The target was large ribosomal subunit protein uL29 from the Microgenomates group.

Target sequence: MKKKAKQQIMQKKAKELETLIEKKREEVARMQLKTSEEKNKNIVRNLKHEIALMLTVLREQQILEEAAGGGTHE

Starting nanobody, numbered sequentially along the chain: QVQLQESGGGLVQAGGSLRLSCAGSGRTSSISRWAWFRQAPGKEREFVSSISVLLGTTVYRDSVKGRFTIARDNAANAVYLQMNSLKPEDTAVYYCAAYDRSERRLYWGQGTQVTVSS

Predicted structure:
């Protein structure tokens, strides 16, 4: 994963990360239903690493957003 | 345990600058993100800025973008907030916070007062 993509993940709010994680998990599920091509195994591994980073950042953002009183309603 | 101590607050006229510092001590090896929050009298605490330890990625609330800069000194275990073009609405107690990934908890400083007069 490129440094720029990691930086973009680290700037996202918790709600945005939840949406992205859901989409990536669906993609992993679709790729795992395909036959075990070597290309698909590498793609799934990279997607899982991306999901792991997003989950780490999500936990940080949830705590930071909870620490701000009231927040902005959406 | 992590201890945080802010410094650098004070009284400044509108348009002026201040630099806040936050020194961390104790078990800081699991801190993954440093942040500044502020709270004005009668208002809820609000997020100001954060910086990630891994890549130095910064986040700012919209109202301070371009005026405030967060920076981290890994060797000194410290984080800074350079505040330029200060406005009366920036008046608040500013709190340093550090997120510990292993404990999944925020540590807080005691706060430093920033007062911007017109």
């Amino acid at each position: 994963m490129k440094k720029k993509a990691k930086q973009q993940i680290m700037q996202k709010k918790a709600k945005e990360l939840e949406t992205l994680i859901e989409k990536k998990r669906e993609e992993v599920a679709r790729m795992q239903l395909k036959t075990s091509e070597e290309k698909n195994k590498n793609i799934v591994r990279n997607l899982k690493h991306e999901i792991a980073l997003m989950l780490t950042v999500l936990r940080e953002q949830q705590i930071l957003e909870e620490a701000a009183g009231g927040g902005t309603h959406e | 345990q992590v201890q945080l101590q802010e410094s650098g607050g004070g009284l400044v006229q509108a348009g002026g600058s201040l630099r806040l510092s936050c020194a961390g001590s104790g078990r800081t090896s699991s801190i993954s993100r440093w942040a500044w929050f502020r709270q004005a009298p009668g208002k809820e605490r609000e997020f100001v800025s954060s910086i990630s330890v891994l890549l130095g990625t910064t986040v700012y609330r919209d109202s301070v973008k371009g005026r405030f800069t967060i920076a981290r000194d890994n060797a000194a275990n410290a984080v800074y907030l350079q505040m330029n073009s200060l406005k009366p609405e920036d008046t608040a107690v500013y709190y340093c916070a550090a997120y510990d990934r292993s404990e999944r908890r925020l540590y807080w400083g005691q706060g430093t007062q920033v007062t911007v007069s017109s």

Every structure and binding effect described here is a computational prediction, not a measurement.

## Trial 1: Thr57 to Ile

The Thr57 to Ile variant's predicted affinity for the target fell sharply. In the parent sequence, Thr57 in the binder's CDR2 lay against the target's Gln7, Met10 and Gln11, whereas the variant could not be placed reliably. Ile keeps threonine's branched shape but swaps its hydroxyl for an ethyl group, which may have suited these partly polar neighbours poorly.

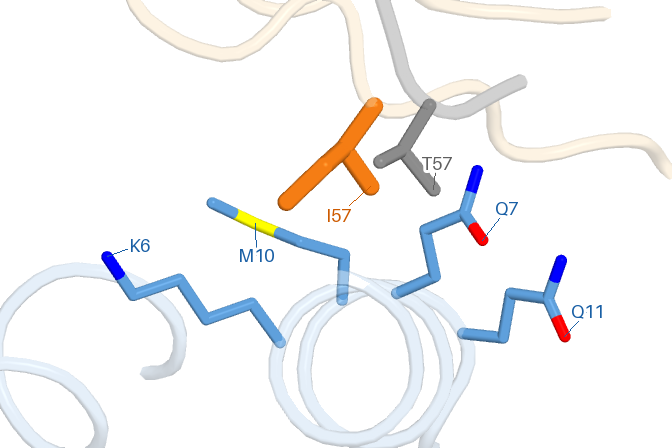
Thr57 to Ile beside the target's Lys6, Gln7, Met10 and Gln11, with the old side chain gray, the new one orange and target residues blue. Only one of the repeated predictions is pictured each time, with dashes for its possible hydrogen bonds; the text counts only contacts that most of the models share.

## Trial 2: Ala35 to Met

Following Ala35 to Met, the target was predicted to be bound far more weakly than by the parent sequence. Ala35, in the binder's CDR1, only grazed the target's Leu64. Met could in principle have extended that nonpolar contact, but no dependable complex emerged, perhaps because there was too little room for it.

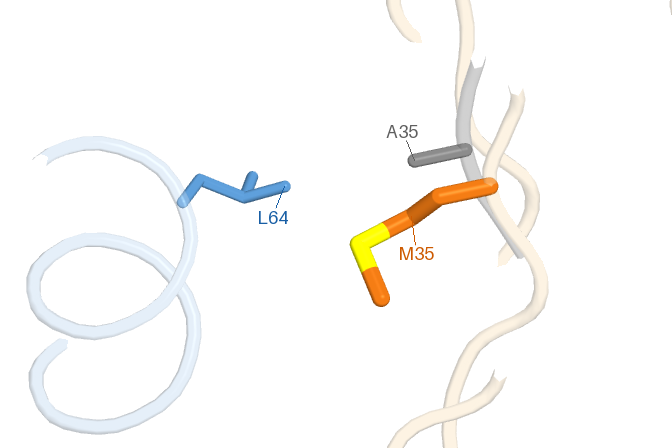
Ala35 to Met beside the target's Leu64.

## Trial 3: Arg33 to Ser

With Arg33 to Ser, modelled binding deteriorated greatly versus the parent sequence. Arg33 in CDR1 had formed a salt bridge with the target's Glu60, hydrogen-bonded to the backbone of Met10 and rested against Leu64. The variant's placement was uncertain, and Ser was probably too short to replace either the polar contacts or the packing.

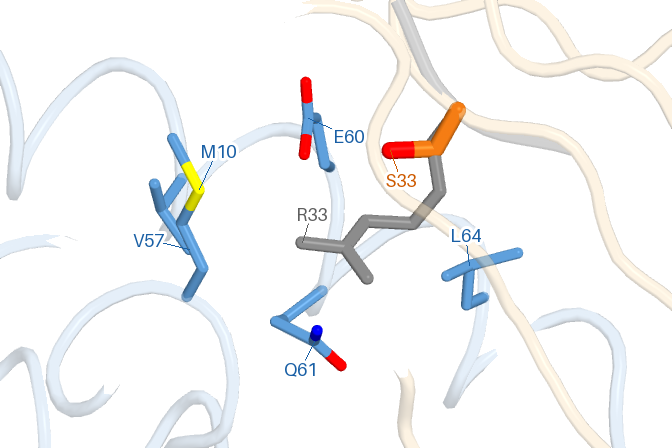
Arg33 to Ser, laid onto the parent's pose, with the target's Met10, Val57, Glu60, Gln61 and Leu64.

## Trial 4: Leu106 to Trp

Taken alone, the Leu106 to Trp variant was expected to bind much less tightly than the parent sequence. Leu106 in CDR3 had sat against the target's Ile63 and Leu64, a natural match of aliphatic side chains. Trp yielded no trustworthy pose, suggesting that its large, rigid ring did not fit there despite being hydrophobic.

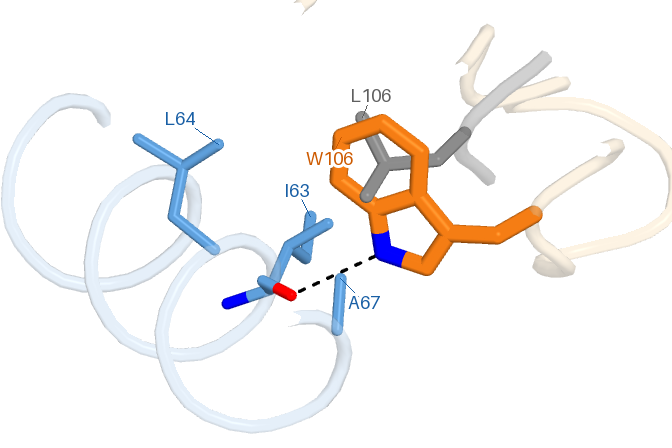
Leu106 to Trp beside the target's Ile63, Leu64 and Ala67.

## Trial 5: Thr57 to Ser

When introduced into this binder, Thr57 to Ser severely impaired predicted binding. Ser kept the hydroxyl but lacked the methyl group of the threonine that had met the target's Gln7, Met10 and Gln11, and the complex was not modelled with confidence. Together with the Ile result, this suggested that neither branching nor a hydroxyl was enough by itself.

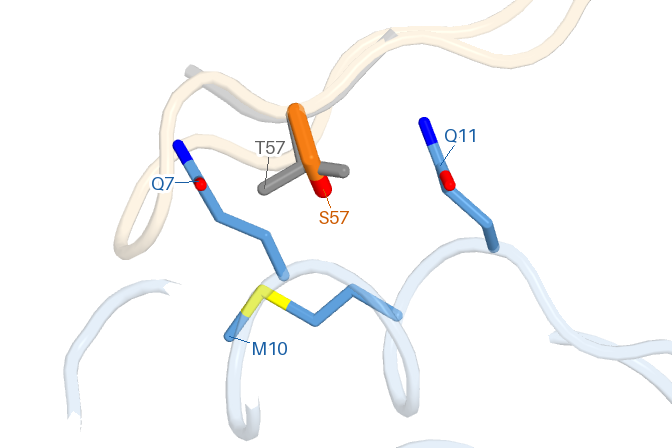
Thr57 to Ser, laid onto the parent's pose, with the target's Gln7, Met10 and Gln11.

## Trial 6: Ser52 to Met

The Ser52 to Met variant's computed affinity stayed about level with that of the parent sequence. Ser52 in CDR2 had only brushed the target's Met10, while the longer, flexible Met packed against it. The added contact brought no clear benefit, so Ser was kept.

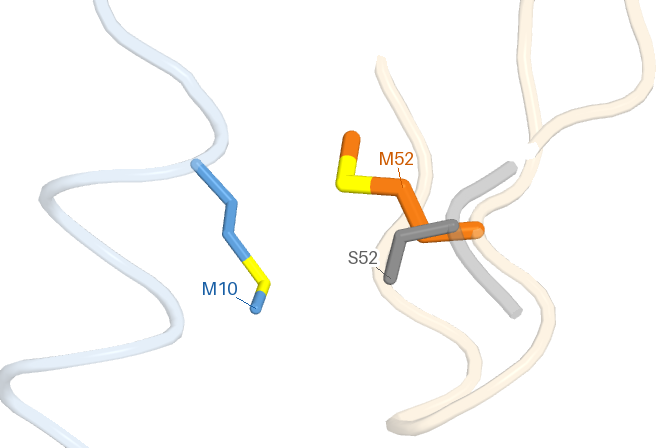
Ser52 to Met beside the target's Met10.

## Trial 7: Thr57 to Tyr

After Thr57 to Tyr, the target was expected to be held less well than by the parent sequence. No reliable pose showed what replaced threonine's contacts with the target's Gln7, Met10 and Gln11. The setback was smaller than with Ile or Ser, so bulk alone could not explain this position's sensitivity.

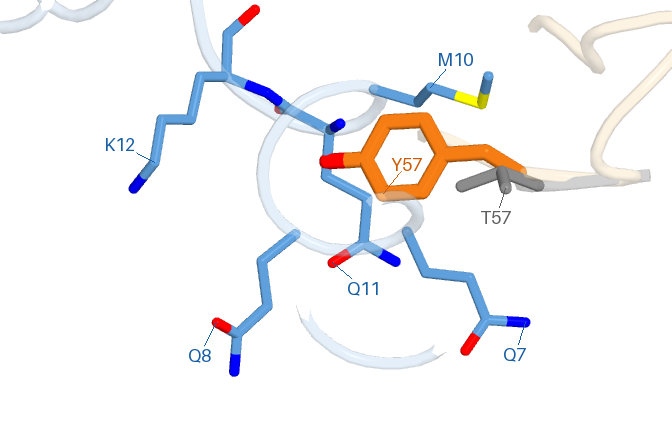
Thr57 to Tyr, laid onto the parent's pose, with the target's Gln7, Gln8, Met10, Gln11 and Lys12.

## Trial 8: Tyr99 to Ser

Changing Tyr99 to Ser left predicted binding far below that of the parent sequence. Tyr99 in CDR3 had leaned on the target's Glu60 and Ile63, and the variant found no convincing position on the target. Small, polar Ser probably left uncovered the helix surface that the ring had shielded.

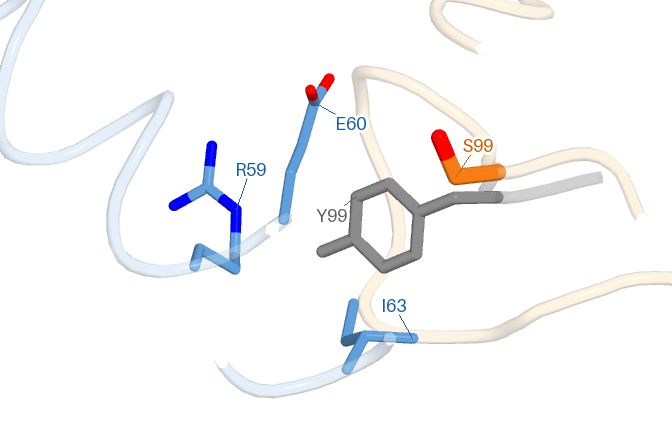
Tyr99 to Ser beside the target's Arg59, Glu60 and Ile63.

## Trial 9: Arg33 to Phe

On its own, the Arg33 to Phe variant was predicted to bind less tightly than the parent sequence. Phe packed against the target's Glu60, Ile63 and Leu64, but could not reproduce arginine's salt bridge to Glu60 or its hydrogen bond to the Met10 backbone.

The binder also shifted. Its Ser32 lost a hydrogen bond to the target's Glu60 and its Tyr99 stopped packing there, while its Ser52 gained a hydrogen bond to Glu60 and its Leu55 met the target's Leu53 and Thr56. Nonpolar bulk at position 33 apparently preserved more than Ser had, without making up for arginine's polar contacts.

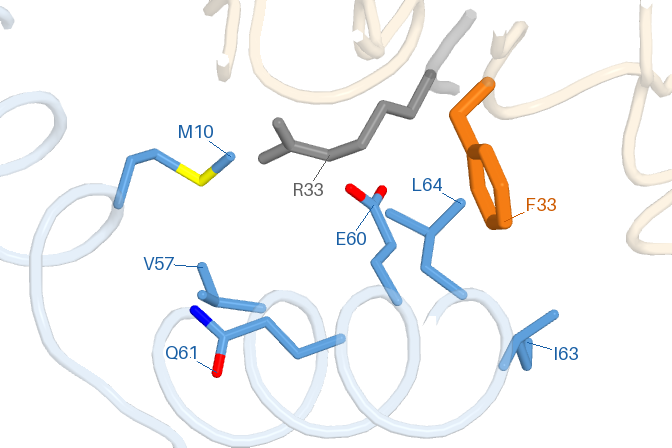
Arg33 to Phe beside the target's Met10, Val57, Glu60, Gln61, Ile63 and Leu64.

## Trial 10: Ser52 to Leu

Introducing Ser52 to Leu greatly weakened modelled binding. Ser had made only glancing contact with the target's Met10, and with Leu the binder could not be positioned with any certainty. Since Met had been tolerated, leucine's branched shape was a likelier cause than its size or hydrophobicity.

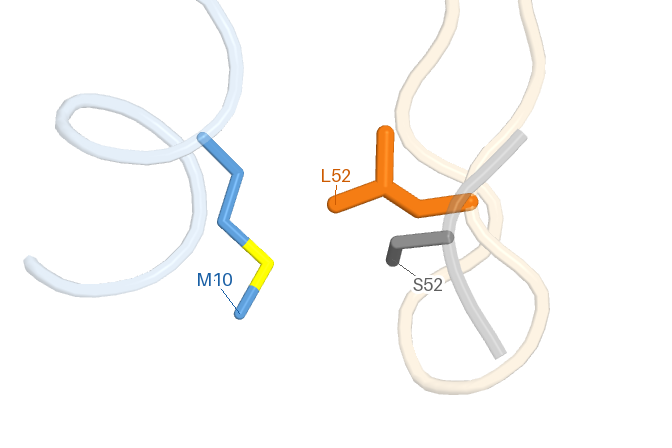
Ser52 to Leu beside the target's Met10.

## Trial 11: Tyr99 to Lys

The Tyr99 to Lys variant's predicted affinity dropped steeply. Lys might have paired with the target's Glu60, but no credible complex replaced the one in which Tyr had packed against Glu60 and Ile63. A positive charge may have been unwelcome beside the target's nonpolar Ile63 and positively charged Arg59.

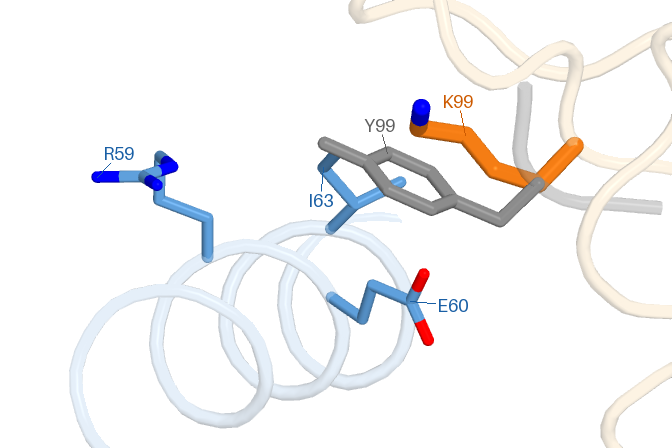
Tyr99 to Lys beside the target's Arg59, Glu60 and Ile63.

## Trial 12: Thr57 to Phe

Following Thr57 to Phe, the target was computed to be bound more weakly than by the parent sequence. As with Tyr, the pose was unreliable, so the ring fared similarly with or without a hydroxyl. Threonine's particular mix of compact shape and polarity seemed to suit the target's Gln7, Met10 and Gln11, though the contacts did not explain why aromatic replacements cost less than closer relatives.

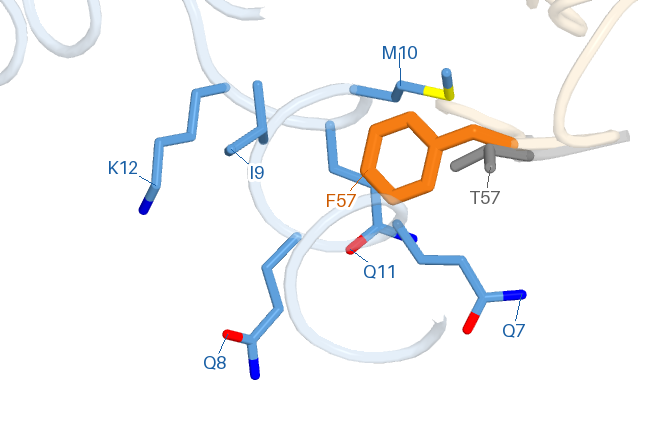
Thr57 to Phe, laid onto the parent's pose, with the target's Gln7, Gln8, Ile9, Met10, Gln11 and Lys12.

## Trial 13: Tyr99 to Leu

With Tyr99 to Leu, predicted binding improved over the parent sequence. Leu kept tyrosine's contacts with the target's Glu60 and Ile63 and also reached Leu64. Read alongside Ser and Lys, this suggested that the position needed an uncharged, hydrophobic side chain, and that an aliphatic one nestled against the helix better than a flat ring. The variant became the parent sequence.

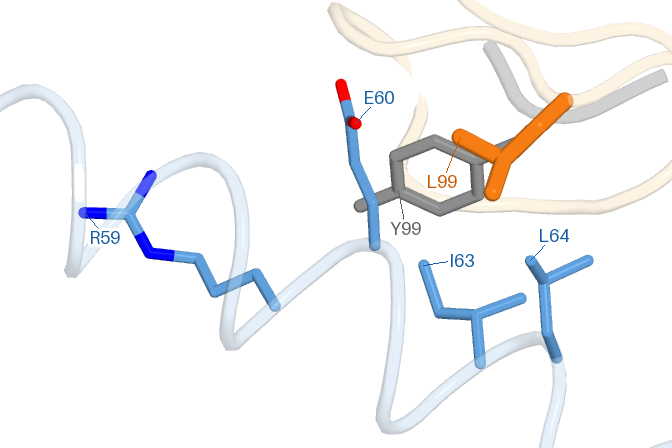
Tyr99 to Leu beside the target's Arg59, Glu60, Ile63 and Leu64.

## Trial 14: Ser52 to Tyr

The Ser52 to Tyr variant was expected to bind more tightly than the parent sequence, which now carried Leu99. In that parent, Ser52 already packed against the target's Met10. Tyr kept this contact and added a hydrogen bond to the Met10 backbone, while the binder's Arg33 lost its salt bridge with the target's Glu60.

A flat ring tipped with a hydroxyl may have offered a fit and a polar anchor that Met and Leu could not, although those were tested before Leu99 was present. The mutation was carried forward into the parent sequence.

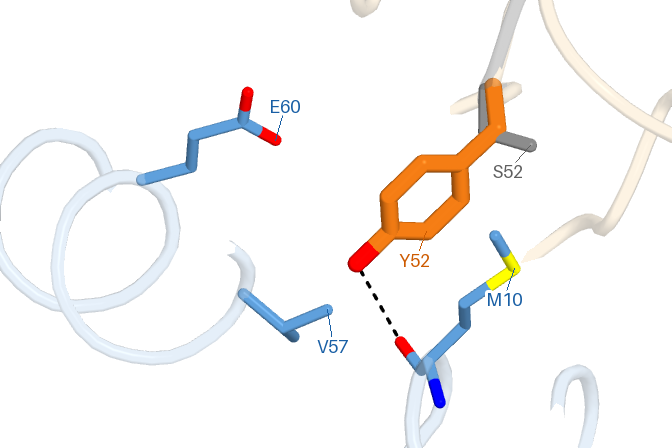
Ser52 to Tyr beside the target's Met10, Val57 and Glu60.

## Trial 15: Arg104 to Gln

In this binder, Arg104 to Gln had little effect on predicted binding. Arg104 in CDR3 had lain against the target's Arg59, bringing like charges together. Gln kept the packing without the charge, so any repulsion had probably been mild, perhaps screened by solvent. The parent sequence kept Arg.

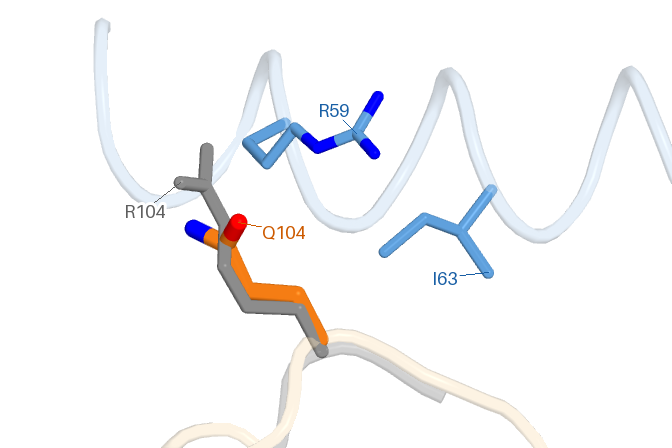
Arg104 to Gln beside the target's Arg59 and Ile63.

## Trial 16: Arg101 to Lys

The Arg101 to Lys variant's modelled affinity was essentially maintained. Arg101 in CDR3 had hydrogen-bonded to the target's Thr56 in the starting design, but in the current parent it only skimmed Thr56 and Glu60. Lys just reached Glu60. Exchanging one loosely engaged positive side chain for another seemed to matter little, and the mutation was not adopted.

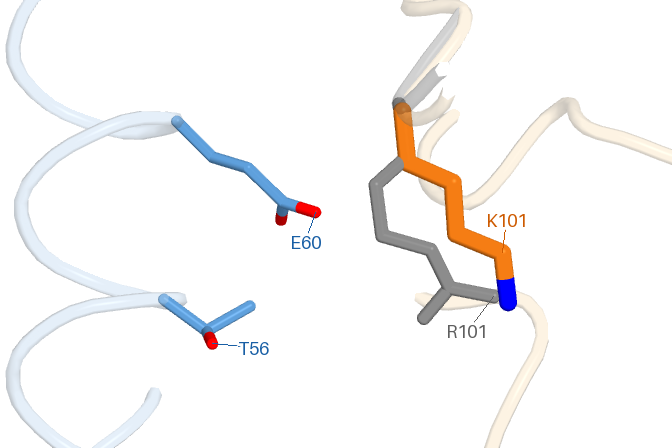
Arg101 to Lys beside the target's Thr56 and Glu60.

## Trial 17: Thr58 to Ile

After Thr58 to Ile, the target was predicted to be bound about as well as by the parent sequence. This CDR2 residue hydrogen-bonded to the target's Gln11 through its own backbone both before and after the mutation, which probably made the side chain's identity unimportant. Thr was retained.

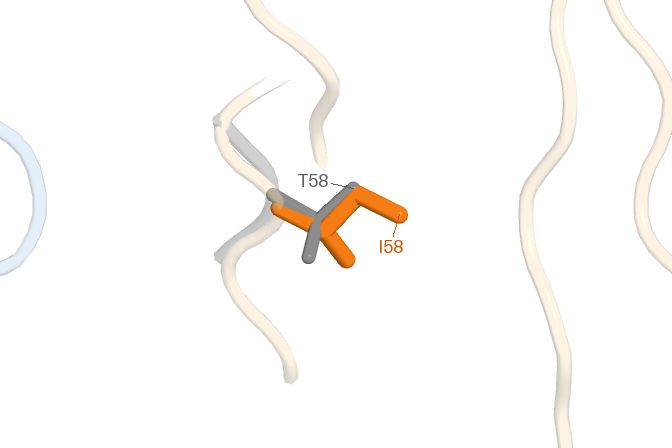
Thr58 to Ile, with no target residue close enough to be drawn.

## The resulting design

The best design combined Tyr99 to Leu with Ser52 to Tyr. Its complex was modelled with confidence, and its predicted binding was far better than that of the starting nanobody.

Final sequence: QVQLQESGGGLVQAGGSLRLSCAGSGRTSSISRWAWFRQAPGKEREFVSSIYVLLGTTVYRDSVKGRFTIARDNAANAVYLQMNSLKPEDTAVYYCAALDRSERRLYWGQGTQVTVSS

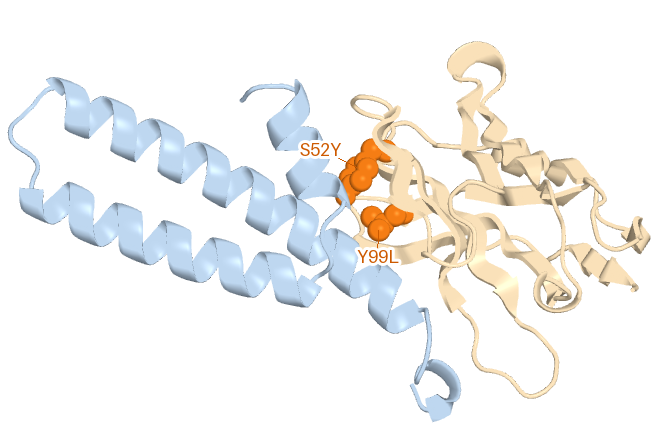
The whole final complex, with the target pale blue, the binder pale orange and the side chains that differ from the start as orange spheres.

## What the target wants from a binder

The predictions favored hydrophobic cover for the target's helical patch of Ile63, Leu64 and Ala67. The binder's Leu99 and Leu106 covered Ile63 and Leu64, while its framework Phe37 and Trp108 met Ala67. Its Glu44 and Arg45 hydrogen-bonded to the target's backbone between Ala67 and Gly70, though none of these framework residues was varied. Medium-sized aliphatic side chains were preferred at binder positions 99 and 106, and Ala at 35. Ser or Lys at 99, Trp at 106 and Met at 35 all carried large predicted penalties.

Around the target's Glu60 and Gln61, the models favored polar partners. The binder's Ser32 hydrogen-bonded to Glu60, and Arg was preferred to Ser or Phe at position 33. In the final complex, Arg33 packed against Glu60 and Leu64 and hydrogen-bonded to Gln61, so its value probably lay in combining reach with hydrogen bonding, even without the salt bridge.

At the target's N-terminal helix, the predictions favored close CDR2 packing around Met10 and Gln11, supplied by the binder's Tyr52, Leu55, Thr57 and Val59. Position 52 did best with Tyr, which could both pack and hydrogen-bond to the target's backbone, and poorly with Leu. Position 57 did best with Thr, and every replacement tried lowered predicted binding. Binder positions 58, 101 and 104 each tolerated the substitution tested without a clear gain, leaving the fit around the target's Met10, Ile63 and Leu64 as the place where the predictions rewarded change.